# Nanobody substitutions against a Telluria response regulatory domain

The starting design is a 117-residue nanobody with no well-defined pose on its target, a response regulatory domain-containing protein from the Telluria group. All structures and effects on binding here are computed predictions, not measurements.

Target: MNQINARVLLVDDNKDAVDMVSQFLFIQRIDRRVAYNGASAVALLAEWPADIVLLDIEMPGMDGYETAIAMHALPRCAELPIVAWTGWDDPGSREAMARAHMVSRLTKPVAMAELLAMVSRFSSGDPTR

Starting nanobody: QVQLQESGGGLVQPGGSLRLSCAASGFTIFDYNMRWYRQAPGEEREFVAFIRRRIDSKNYADSVKGRFTISRDNGKNTLYLQMNSLKPEDTAVYFCVAIDSSGKRSWGQGTQVTVSS

The two are predicted to dock like this:
Amino acid sequence: MNQINARVLLVDDNKDAVDMVSQFLFIQRIDRRVAYNGASAVALLAEWPADIVLLDIEMPGMDGYETAIAMHALPRCAELPIVAWTGWDDPGSREAMARAHMVSRLTKPVAMAELLAMVSRFSSGDPTR
Amino acid sequence: QVQLQESGGGLVQPGGSLRLSCAASGFTIFDYNMRWYRQAPGEEREFVAFIRRRIDSKNYADSVKGRFTISRDNGKNTLYLQMNSLKPEDTAVYFCVAIDSSGKRSWGQGTQVTVSS
């Protein structure tokens, strides 16, 4: 049995796709919230301390690299795990993810087992949450 | 070398239409995230429209939804912005932008759109 005690923030402008992932996490008893753009994601994170962020790179307006940098600038978020949610894997994207301090990458479309493994890897480990 | 050249701007009356073009060279437009931005005198650049690389996923600023349509012709390596029901507040220089995997933006020189009676 997998007990994942983590708060997961999902950020993606594709509402149907991200809402499906959110519902999957809900069924798995994982606390989560959704933002559909970078600006609202940063605002939400300031009020709701996530343990991990899954963040789409290719968003309109504020992109995922810009969003990750803004999130890490928030109080107590400098070491917050942010996982890139993208199909890119070239050297340029890897360098940009490094500059934005993103800890890992999930390929789109995401396999739900891979998603759970990533969330588990970066969970807080606090059983009371 | 990435190069972008906008065209199709001009003077139009309120309620009118224009189609902007952005001819791209030095890269394949299909493989890049493409955007239109605009800038009115004395204002910051404002996001207008986005089309995602490799798929037909589009997004618009609220101020232009339902009036503007972004598209591309991969055979001509050209990005378009169809602008209908134009309003005086749409007056601006319009820029096309190519965004690579690192988030680096390559800007065109811009084309002026003026909506005035």

Numbering is sequential along each chain. Each mutant is built on and compared with the baseline, the best design so far.

## Asparagine 33 to phenylalanine, arginine 35 to proline

This CDR1 mutant is a poorer predicted binder. Neither it nor the baseline docks reliably, so contacts cannot explain why.

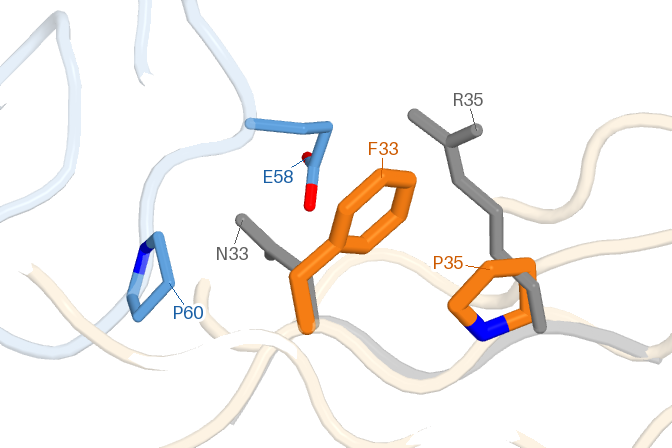
Phe33 and Pro35 with target Glu58 and Pro60; in close-ups, old side chains are gray, new ones orange and target residues blue. Dashes in these pictures mark polar contacts in a single prediction; the discussion ignores those that don't recur across predictions.

## Serine 101 to threonine

Adding a methyl group in CDR3 is predicted to impair binding. The pose stays uncertain, leaving the cause open.

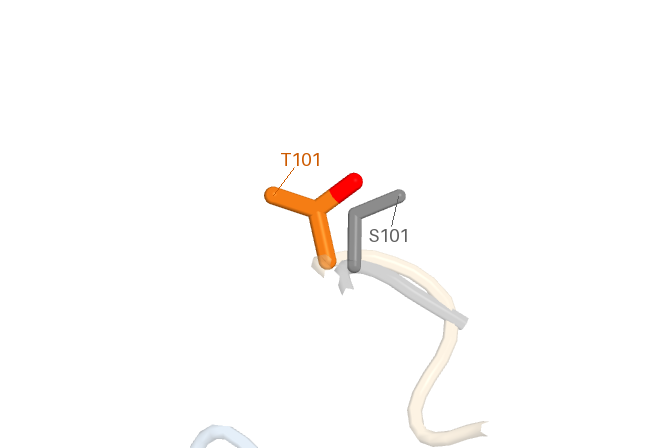
Serine 101 to threonine, with no target residue close enough to draw.

## Asparagine 59 to histidine, serine 102 to tryptophan

With these rings in CDR2 and CDR3, the nanobody is predicted to bind more weakly. There is still no dependable interface to interpret.

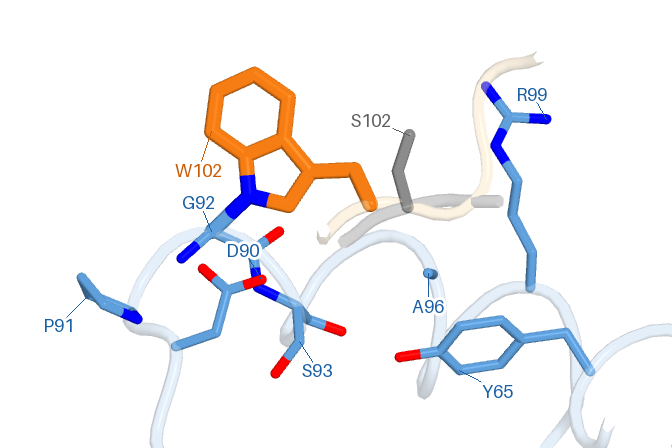
Serine 102 to tryptophan, with target Tyr65, Asp90 and Gly92.

## Glycine 103 to serine

This CDR3 substitution gives a poorer predicted binder, again without a settled pose. Glycine's backbone freedom may matter here.

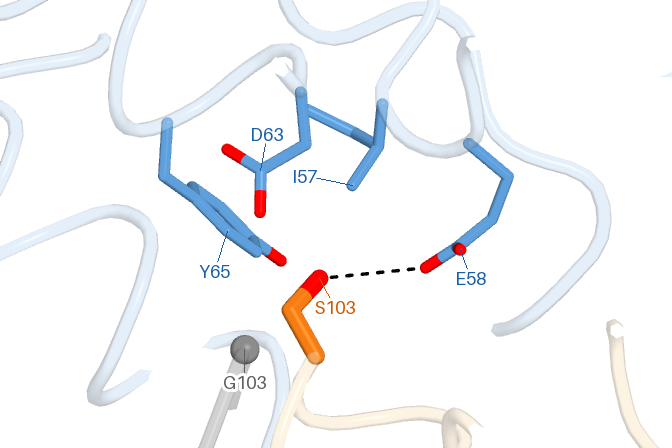
Glycine 103 to serine, with target Asp63 and Tyr65.

## Arginine 52 to phenylalanine, glycine 103 to arginine

Moving a positive charge from CDR2 to CDR3 is predicted to impair binding. Placement remains uncertain, and the starting design is still the baseline.

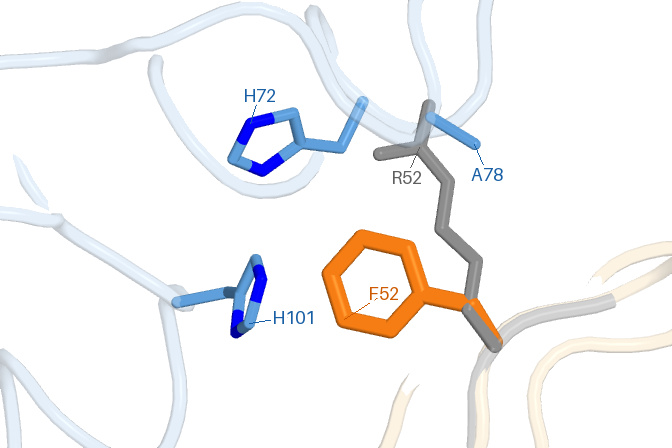
Arginine 52 to phenylalanine, with target His72, Ala78 and His101.

## Arginine 105 to lysine

This CDR3 mutant is predicted to bind more tightly and becomes the baseline. A defined pose appears, with Lys105 forming a salt bridge to target Glu66. Arginine is also positive, so charge alone cannot explain the gain; lysine's smaller tip may fit better.

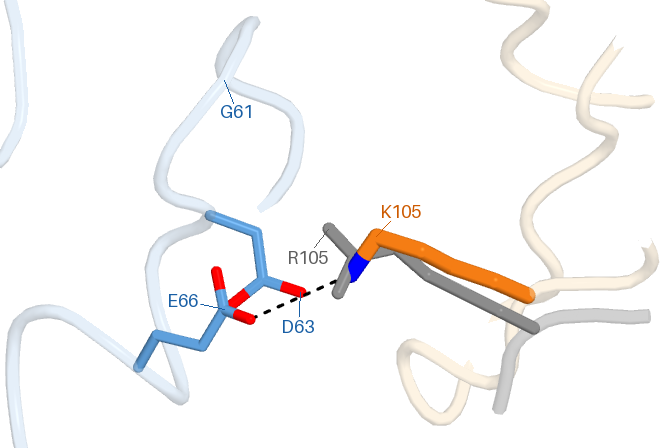
Arginine 105 to lysine, with target Asp63 and Glu66.

## Isoleucine 29 to leucine, arginine 52 to lysine

The pair makes a better predicted binder and is carried forward. Position 29, in CDR1, makes no lasting contact either way. In CDR2, Lys52 keeps arginine's salt bridge to target Asp13, along with its backbone hydrogen bond to and packing against target Glu58. It gives up the bridge to target Asp56 but no longer lies close to target Lys108. Less repulsion may help, though Leu29 could also contribute.

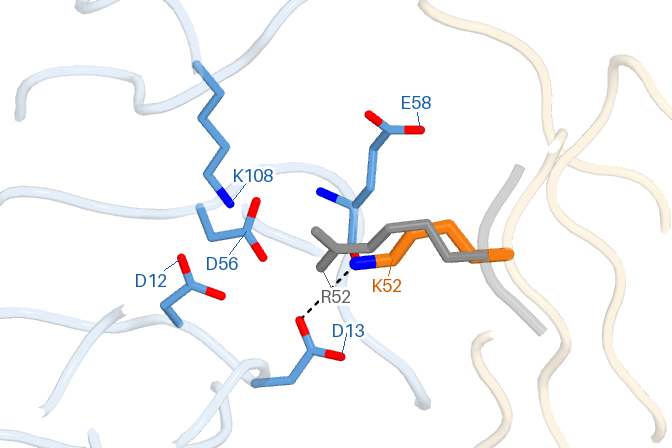
Arginine 52 to lysine, with target Asp13, Asp56, Glu58 and Lys108.

## Serine 101 to arginine, glycine 103 to valine

This mutant is predicted to bind far more weakly, and its pose becomes unreliable. In the baseline, Ser101 hydrogen-bonds to target Asp90, rests against target Trp88 and bonds through its backbone to target Tyr65. Gly103 just grazes target Asp63 and Tyr65. Either larger side chain could crowd this stretch of CDR3.

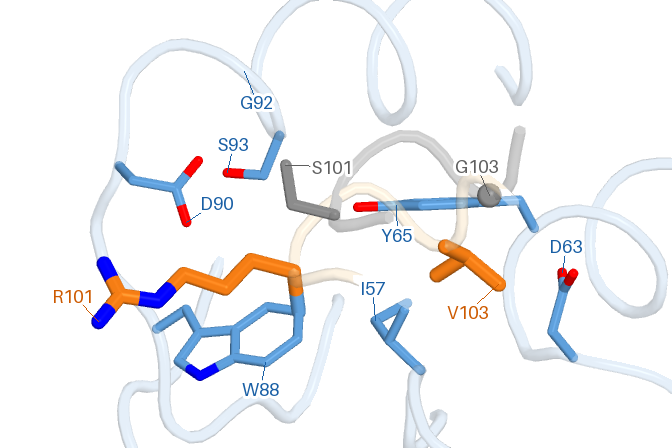
Arg101 and Val103, with target Asp63, Tyr65, Trp88 and Asp90.

## Lysine 52 to valine, asparagine 59 to valine

Two valines in CDR2 give a much poorer predicted binder with no clear pose. Valine cannot reproduce the bonds from Lys52 to target Asp13 and Glu58, a plausible cause. Asn59, which lies against target Pro60, changes too and may share responsibility.

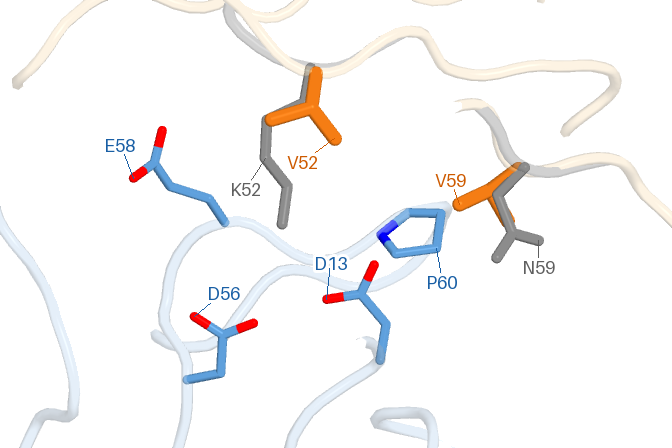
Val52 and Val59, with target Asp13, Glu58 and Pro60.

## Arginine 35 to asparagine, aspartate 56 to glycine

These substitutions are predicted to improve binding, and both are kept. Arg35 in CDR1 hydrogen-bonds to the backbone of target Met59 and Gly61, whereas Asn35 makes no consistent contact. Binder Phe50 also loses its packing against target Met59. Binder position 56, in CDR2, has no stable contact before or after.

The contacts do not explain the gain. Removing an aspartate might ease the approach to an acidic surface, or glycine might relax the loop.

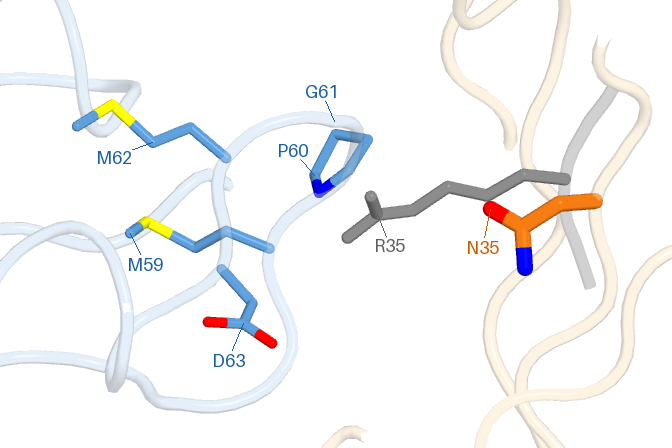
Arginine 35 to asparagine, with target Met59, Pro60 and Gly61.

## Glycine 103 to arginine

Made alone, this substitution is predicted to impair binding severely. Gly103 only brushes target Asp63 and Tyr65, and with arginine the pose is no longer defined. Serine, valine and arginine have all appeared here in poorer predicted binders, suggesting a need for glycine's small size or flexibility.

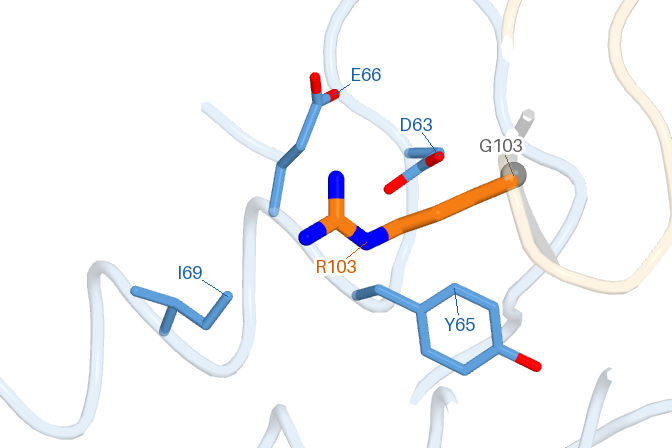
Glycine 103 to arginine, with target Asp63, Tyr65 and Glu66.

## Arginine 53 to tryptophan, serine 102 to isoleucine

The mutant is a far poorer predicted binder and docks unreliably. In the baseline, Arg53 in CDR2 forms a salt bridge with target Glu58 and lies against target Trp88, while Ser102 sits on target Gly92. Both replacements put hydrophobic bulk where a polar group was, and either could disturb the fit.

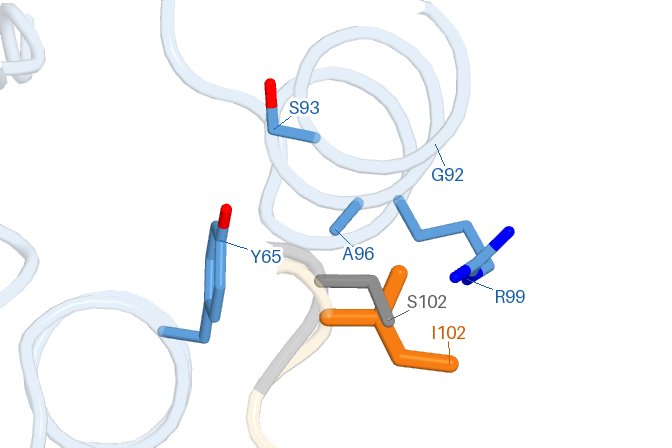
Serine 102 to isoleucine, with target Gly92, Ser93 and Ala96.

## Phenylalanine 50 to methionine, arginine 53 to serine

With this CDR2 pair the nanobody is predicted to bind more tightly, making it the new baseline. Phe50 touches only target Pro60, while flexible Met50 lies along target Glu58, Met59 and Pro60. Ser53 replaces the salt bridge to Glu58 with side-chain and backbone hydrogen bonds, and still touches target Trp88.

Nearby, binder Lys52 gains a salt bridge to target Asp12, and binder Asn59 a hydrogen bond to target Asp13. Binder Asn33 trades its hydrogen bond to Glu58 for packing, and framework Phe47 leaves target Gly61. CDR2 may be seating more closely, but neither substitution can be credited alone.

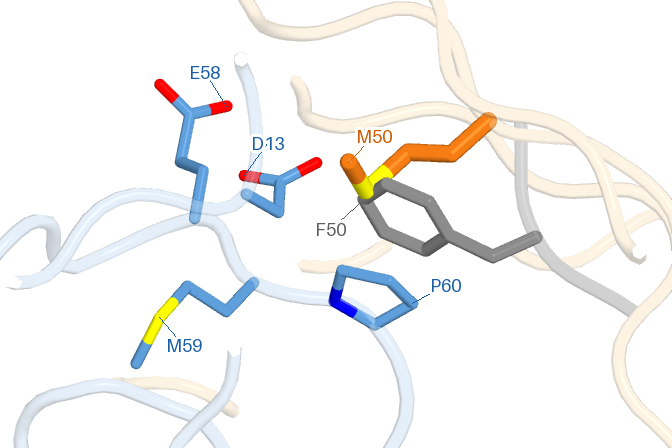
Phenylalanine 50 to methionine, with target Glu58, Met59 and Pro60.

## Arginine 54 to tyrosine

This CDR2 substitution is predicted to weaken binding greatly. Arg54 has no persistent contact, whereas Tyr54 packs against target Tyr65, Ile69 and Ala96. Added packing does not explain the loss, though CDR2 reaching the area used by CDR3 suggests a shifted pose.

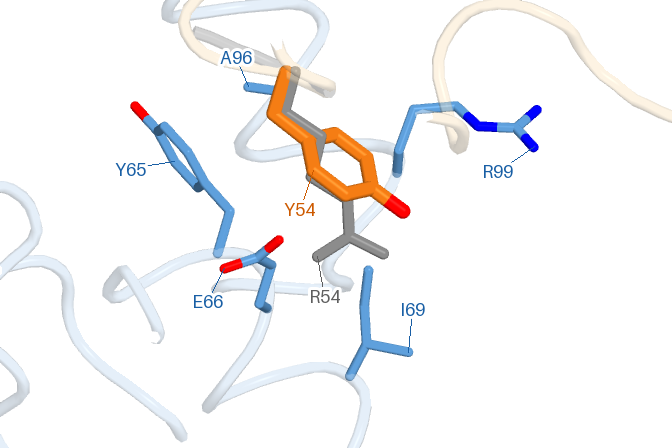
Arginine 54 to tyrosine, with target Tyr65, Ile69 and Ala96.

## Arginine 54 to tryptophan, serine 102 to isoleucine

Together these make a much poorer predicted binder. Trp54, like arginine, finds no lasting contact. Ile102 adds target Ala96 to serine's contact with Gly92, but neighbouring binder Ser101 loses its packing and hydrogen bond with target Ser93. Isoleucine may displace CDR3, although the tyrosine mutant suggests that replacing Arg54 could be costly in itself.

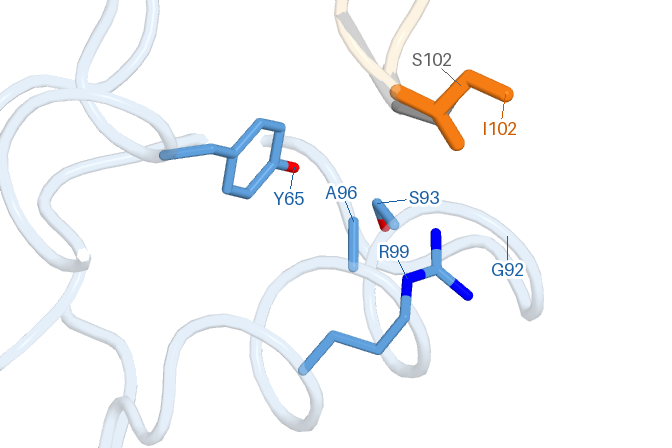
Serine 102 to isoleucine, with target Tyr65, Gly92, Ser93 and Ala96.

## What the target favors

The best design carries Leu29, Asn35, Met50, Lys52, Ser53, Gly56 and Lys105. It is a far better predicted binder than the start, with a confidently modelled interface.

Final nanobody: QVQLQESGGGLVQPGGSLRLSCAASGFTLFDYNMNWYRQAPGEEREFVAMIKSRIGSKNYADSVKGRFTISRDNGKNTLYLQMNSLKPEDTAVYFCVAIDSSGKKSWGQGTQVTVSS

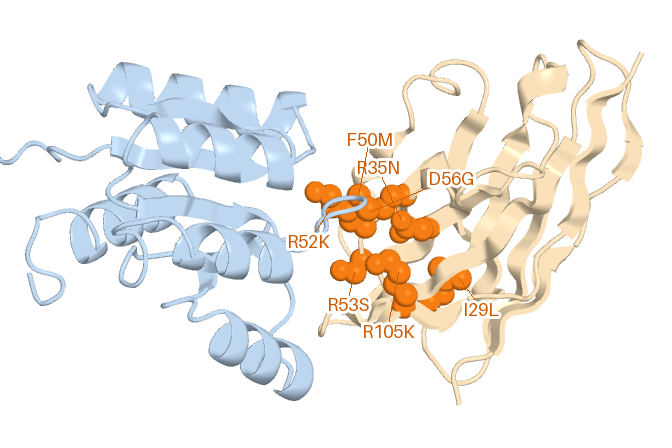
The final complex, with the target pale blue, the binder pale orange and substituted side chains as orange spheres.

The predictions favor a CDR2 fitted to the target's acidic patch. Binder position 52 suits lysine, which finally bridges target Asp12, Asp13 and Asp56, despite again lying near target Lys108. Flexible, hydrophobic Met50 and small, polar Ser53 work as a pair around target Glu58. Binder Asn59 bonds to target Asp13, while binder Phe47 and Ile55 pack against target Pro60 and Lys108 respectively.

In CDR3, the predictions favor small residues: Ser101 to hydrogen-bond with target Tyr65, Asp90 and Ser93, Ser102 against target Gly92, and glycine at 103. Lysine is preferred to arginine at binder position 105, although its salt bridge is absent from the final interface.

They disfavor extra bulk at binder positions 101 to 103, aromatic rings at 54 and, less certainly, hydrophobic replacements at 52 or 53. Extra packing alone is no assurance of a better predicted binder.